# Designing a minibinder for a TIGR04076 family repeat protein

The target is a repeat protein of the TIGR04076 family.

Target sequence: MAADLVVEIVEVKGHCPVYKKGDSFEIKEGYKLDSEKEICMHSLASILPYYNALSRGVSPEELGLTKDNEEVAYLQCLDPCDYTGGGTVTMEIRK

Starting binder sequence: GKKIYFPFFANSDDPDEFARGDRAQVEQYARFYREQGGLSDAQIEQMKRTMEFNLQLVLRKMRQ

Every structure and binding outcome described here is a computational prediction, not a measurement.

## The binder's strand, first helix and connecting loop

Problem: How does the starting binder respond to D to N at position 22, Y to W at position 33 and L to V at position 57?

Solution: Computed binding is about unchanged, so the start remains the running best. In helix 1, W33 loses tyrosine's hydrogen bonds to the target backbone at M41 and A45, and N22 only grazes target N52. New loop contacts with target A2 and G30 may compensate.

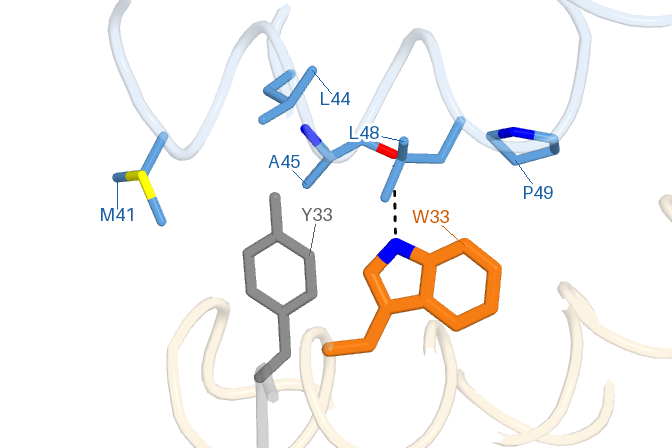
Y to W at position 33 near target M41 and A45, with the old side chain gray, the new one orange and target residues blue. Here and below, any dashes link polar atoms that lie close in one sampled model; the description keeps to bonds found in a majority of the models.

Problem: What follows from Y to V at position 5, F to L at position 6 and Y to F at position 29?

Solution: Little change in affinity is expected. Just past the strand, L6 trades target L44 for Y31 and Y51, adding a backbone hydrogen bond to Y31. F29 still rests on target L48 but lacks the hydroxyl that bonded to Y51.

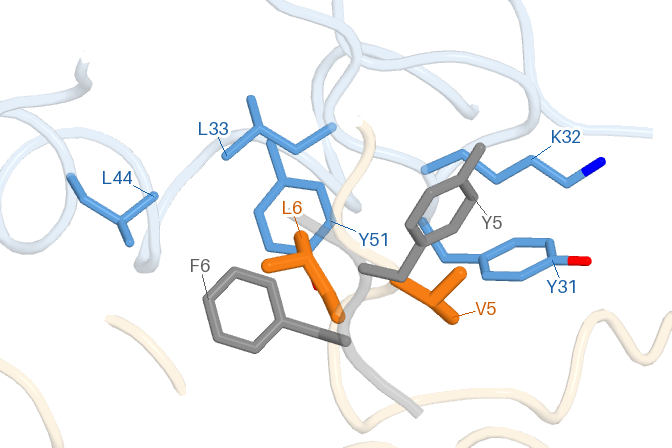
F to L at position 6 and Y to V at position 5, near target Y31, K32 and Y51.

Problem: What about N to Q at position 11, S to T at position 12 and Y to F at position 29?

Solution: The calculation has no clear preference. Loop residue Q11 hydrogen-bonds to the backbone of target E29, while F29 again gives up its bond to target Y51. T12 keeps the bond to target R56, which uses the binder's backbone.

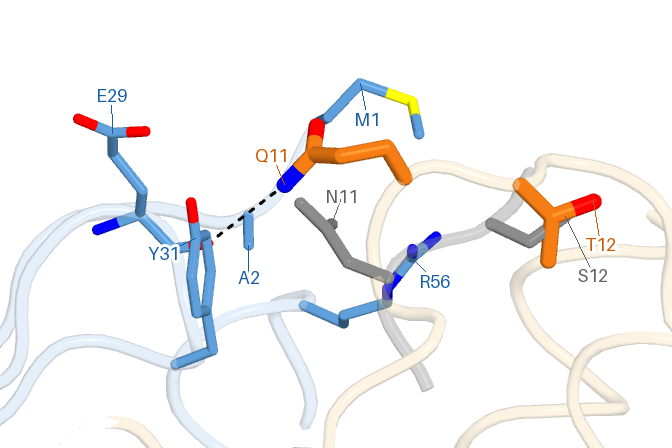
N to Q at position 11 and S to T at position 12, near target E29 and R56.

## The target surface around P49 and R56

Problem: What do M to H at position 47, N to V at position 54 and V to L at position 58 do?

Solution: These helix 2 replacements are predicted to impair binding. The mutant cannot be placed reliably, so explanations are inferences. Valine cannot reproduce N54's hydrogen bond to the backbone of target P49, and leucine may crowd target A53 and R56.

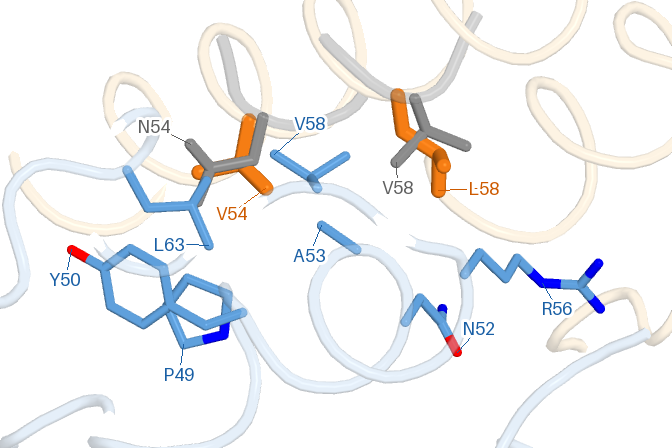
N to V at position 54 and V to L at position 58, near target P49, A53 and R56.

Problem: How do Y to D at position 5, F to Y at position 8 and V to F at position 58 fare?

Solution: Computed binding goes down, with no dependable geometry. Aspartate removes the ring that lay against target K32, and phenylalanine may be too bulky for valine's place beside target A53.

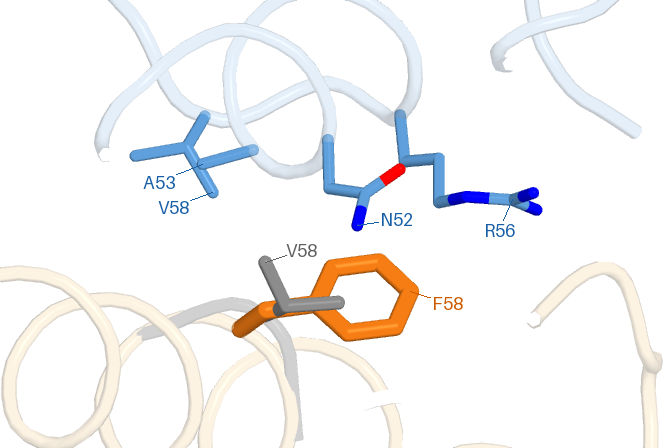
V to F at position 58, near target A53 and R56.

Problem: What happens with F to P at position 8, F to Y at position 18 and Y to F at position 29?

Solution: This mutant is expected to enhance affinity and becomes the running best. P8, Y18 and F29 retain contact with target Y31, R56 and L48, respectively. In the loop, F9 now meets target N52, while A10 touches target G30 and hydrogen-bonds to R56. Proline may stiffen the loop helpfully, though its effect is not isolated.

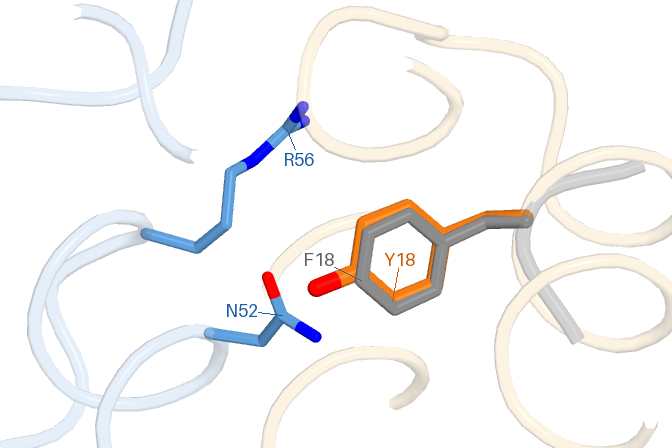
F to Y at position 18, near target N52 and R56.

Problem: What results from G to N at position 38, N to H at position 54 and V to D at position 58?

Solution: The calculation strongly disfavors this mutant and leaves its placement uncertain. Aspartate probably buries charge where valine met target A53. The hydrogen bonds from G38 to target H42 and from N54 to target P49 may also suffer.

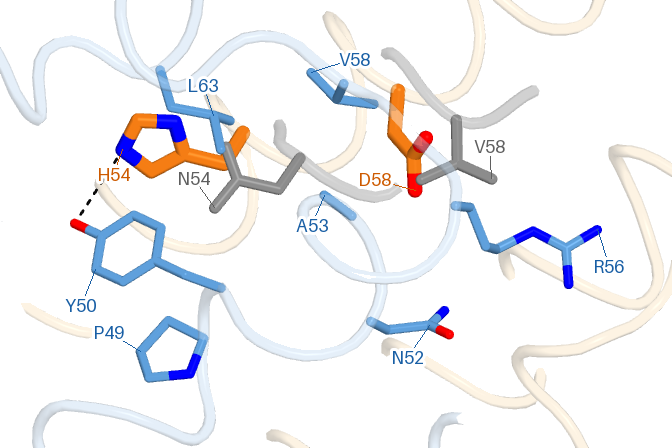
N to H at position 54 and V to D at position 58, near target P49, Y50 and A53.

Problem: What is the effect of Y to V at position 5, N to F at position 11 and K to R at position 61?

Solution: Together they are expected to reduce affinity. F11 touches target Y31 but forfeits hydrogen bonds to the target backbone at A2 and E29. R61 exchanges a salt bridge with target E62 for a bond to G57's backbone. The lost polar contacts may outweigh the gains.

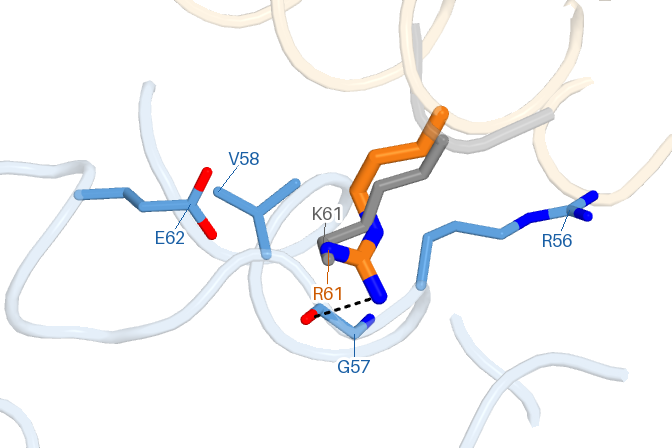
K to R at position 61, near target G57, V58 and E62.

## The target surface around A45, L48 and Y51

Problem: How does the binder take F to I at position 6, Y to F at position 33 and M to F at position 62?

Solution: Computed binding drops, and no trustworthy complex emerges. F6 lay among target Y31, L33, L48 and Y51, a patch that isoleucine may fill poorly. F33 lacks the hydroxyl for bonding to the target backbone.

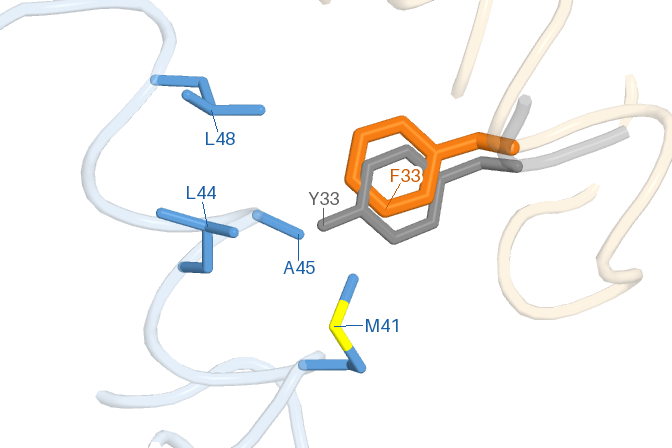
Y to F at position 33, near target M41, A45 and L48.

Problem: What comes of D to Y at position 13, Y to L at position 33 and Q to Y at position 43?

Solution: They are predicted to impair binding. L33 touches target A45 and L48 but loses tyrosine's hydrogen bonds, and removing D13's charge ends its salt bridge with target R56. Y43 finds no lasting partner in return.

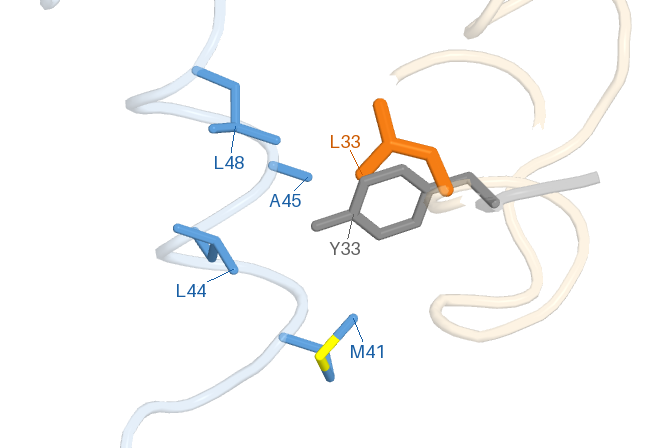
Y to L at position 33, near target M41, A45 and L48.

Problem: What about F to K at position 6, T to Y at position 50 and N to K at position 54?

Solution: Computed binding falls sharply, without a reliable arrangement. The lysines would bring charge to largely nonpolar target surfaces, around L33 and L48 for position 6 and Y50 and L63 for position 54. Burying those charges is probably costly.

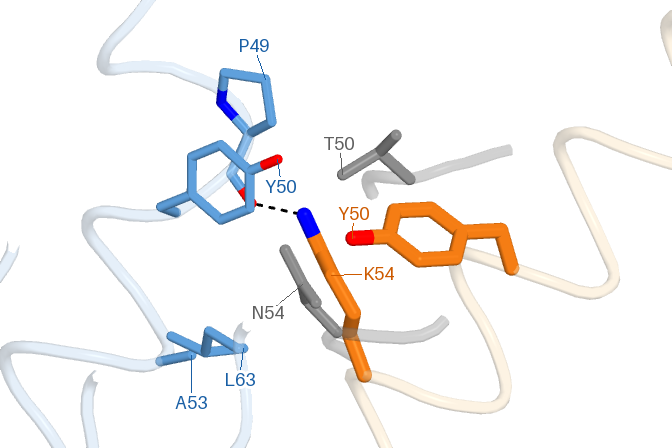
N to K at position 54 and T to Y at position 50, near target P49, Y50 and L63.

Problem: How do F to Y at position 6, S to T at position 12 and Q to S at position 25 compare with the running best?

Solution: They are expected to reduce affinity greatly, and the new contacts cannot be trusted. T12 was tolerated earlier, so suspicion falls on the other replacements. Y6 may bury a hydroxyl, while serine is probably too short for Q25's hydrogen bonds to target Y51 and N52.

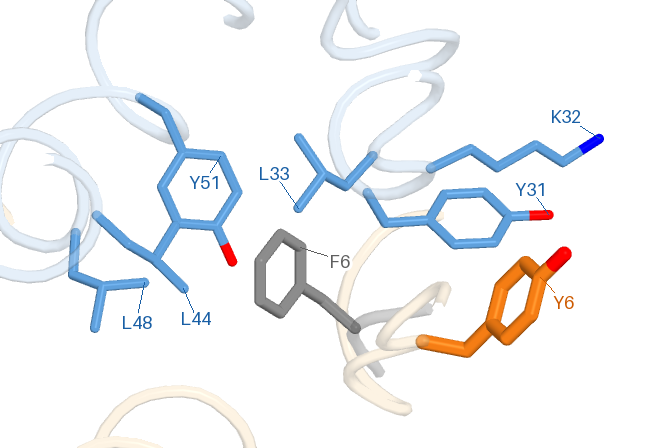
F to Y at position 6, near target L33, L48 and Y51.

## The paired strands

Problem: What do G to L at position 1, K to R at position 2 and F to M at position 6 do?

Solution: This mutant is disfavored by the calculation. R2 loses the backbone pairing with target S35, suggesting a frayed strand. M6 keeps target Y31 and Y51 but no longer covers L33 or L48.

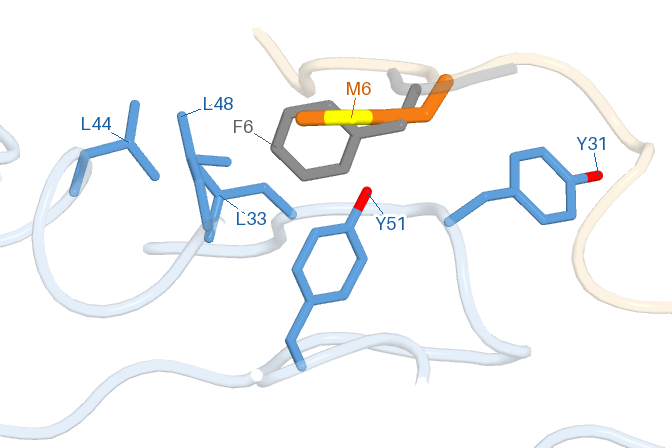
F to M at position 6, near target Y31, L33 and Y51.

Problem: What if F to M at position 6 instead accompanies K to Y at position 2 and D to Q at position 13?

Solution: Computed binding holds about level, and the running best stays. M6 sheds the same contacts and Q13 drops the salt bridge to target R56. However, Y2 preserves pairing with target S35 and leans on K37 and E38, which may explain the difference from the previous mutant.

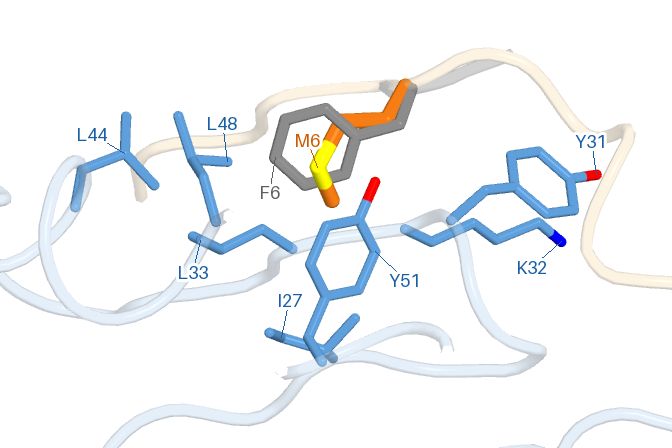
F to M at position 6, near target Y31, L48 and Y51.

Problem: What follows from K to L at position 2, S to T at position 12 and V to A at position 26?

Solution: Computed binding goes up, making this the running best. L2 stays paired with target S35 and shifts its side chain from target E38 to I39, plausibly a good hydrophobic match. T12 keeps its backbone bond to target R56. Position 26 has no stable target contact, so any contribution is probably indirect.

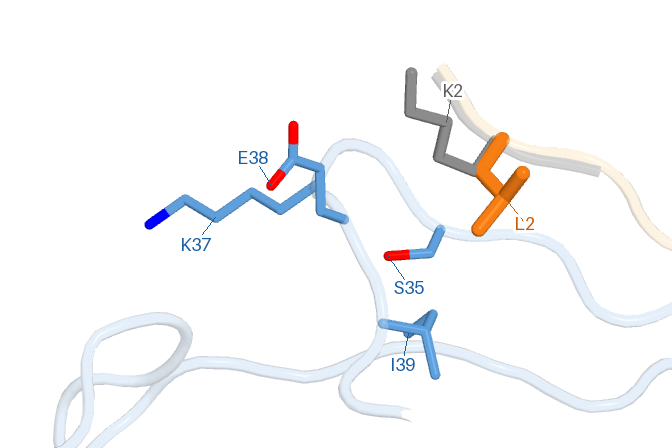
K to L at position 2, near target S35, E38 and I39.

## Around target H42 and E62

Problem: How do F to L at position 9, L to F at position 39 and F to R at position 53 fare?

Solution: They are predicted to improve binding and join the running best. L9's backbone bonds to target R56. Between the helices, F39 keeps target A45 and trades L78 for H42, a plausible partner for its ring. R53 reaches the backbone of target E62 with a hydrogen bond that phenylalanine's side chain cannot make. Any of these could contribute.

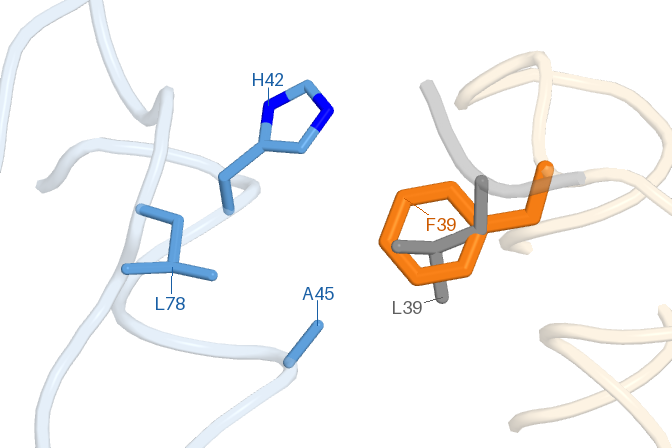
L to F at position 39, near target H42, A45 and L78.

Problem: What happens with L to Q at position 9, Y to W at position 33 and F to N at position 39?

Solution: Computed binding goes down. Q9 loses the bond to target R56, W33 retains only target A45, and the small, polar N39 disengages. Since W33 appeared in a neutral mutant earlier, the loop losses may matter more.

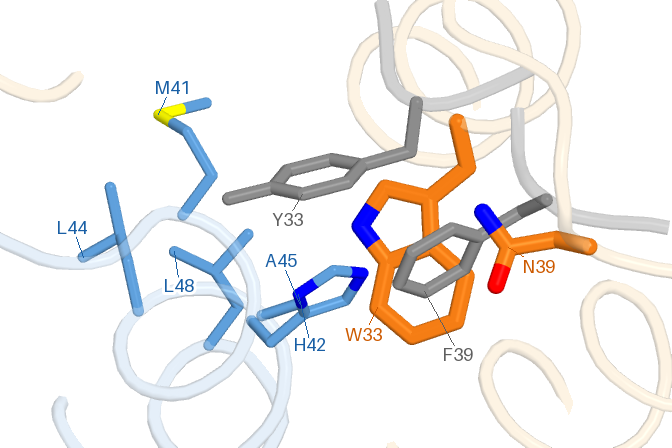
Y to W at position 33 and F to N at position 39, near target M41, H42 and A45.

Problem: What results from Y to F at position 5, G to D at position 37 and R to K at position 53?

Solution: A large reduction in affinity is expected. F5 keeps target Y31 and K32, and D37 gains a hydrogen bond to target H42, but K53 loses target E62 and L9 loses its bond to target R56. These contacts hardly explain so large a drop; perhaps the end of helix 1 needs glycine's flexibility.

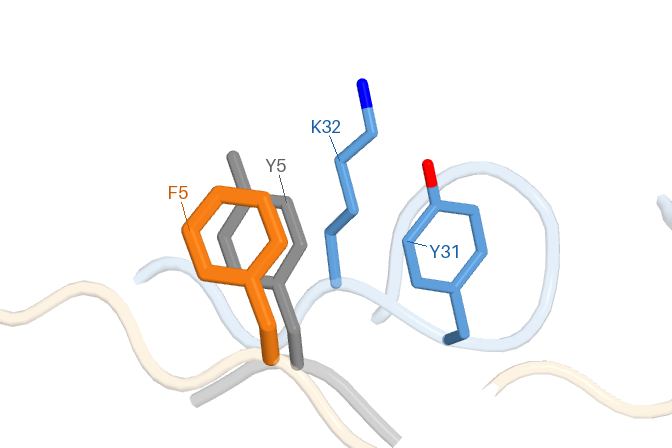
Y to F at position 5, near target Y31 and K32.

Problem: What about Y to V at position 18, F to M at position 39 and L to S at position 57?

Solution: The calculation strongly disfavors them. V18 still touches target R56 and S57 adds a hydrogen bond to target E62, but both offer less surface. M39 leaves target H42 and A45 for L78, and Y33 loses target M41. New polar contacts apparently cannot repay the lost packing.

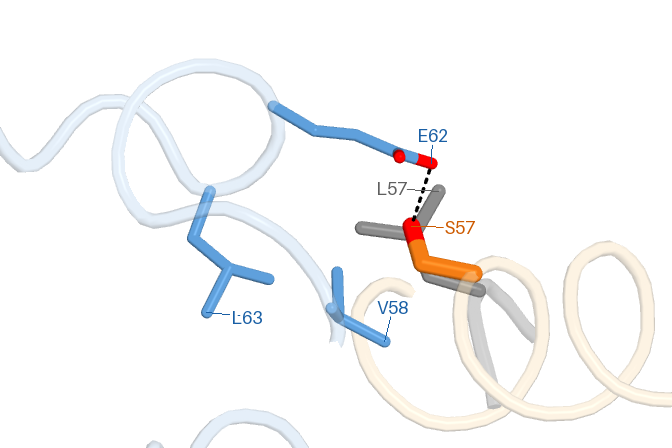
L to S at position 57, near target V58 and E62.

## The whole interface

The overall best design carries L2, P8, L9, T12, Y18, A26, F29, F39 and R53. It is predicted to bind far better than the start, with a confidently modelled interface.

Final sequence: GLKIYFPPLANTDDPDEYARGDRAQAEQFARFYREQGGFSDAQIEQMKRTMERNLQLVLRKMRQ

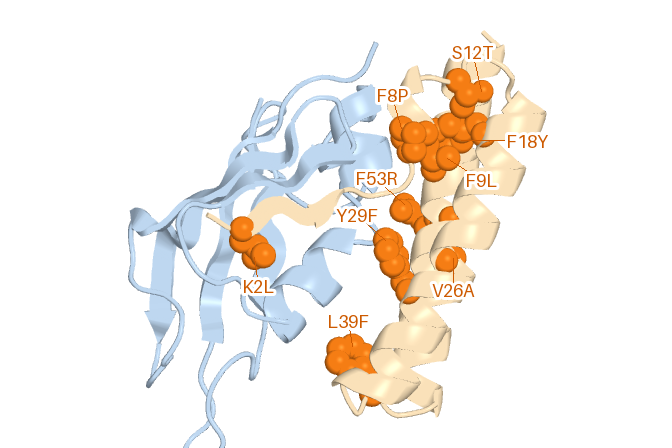
The final complex, with the target pale blue, the binder pale orange and side chains that differ from the start as orange spheres.

The predictions favor a binder strand paired with target Y31, L33 and S35, with leucine at position 2 against target I39 and phenylalanine at position 6 in the nonpolar patch. They also favor a loop that offers backbone hydrogen bonds to target R56 from positions 9, 10 and 12.

In and between the helices, the favored design uses Q25 to bond to target Y51 and N52, and Y33, R53 and N54 to bond to the target backbone. Aromatic rings at positions 18, 29, 32 and 39 cover target R56, L48, M41 and H42, respectively, while the compact V58 sits against target A53.

Because replacements came in groups, the cautions are inferences. The predictions argue against charge or a hydroxyl at position 6, bulk or charge at position 58, shortening Q25, and giving up N54 or the ring at position 39.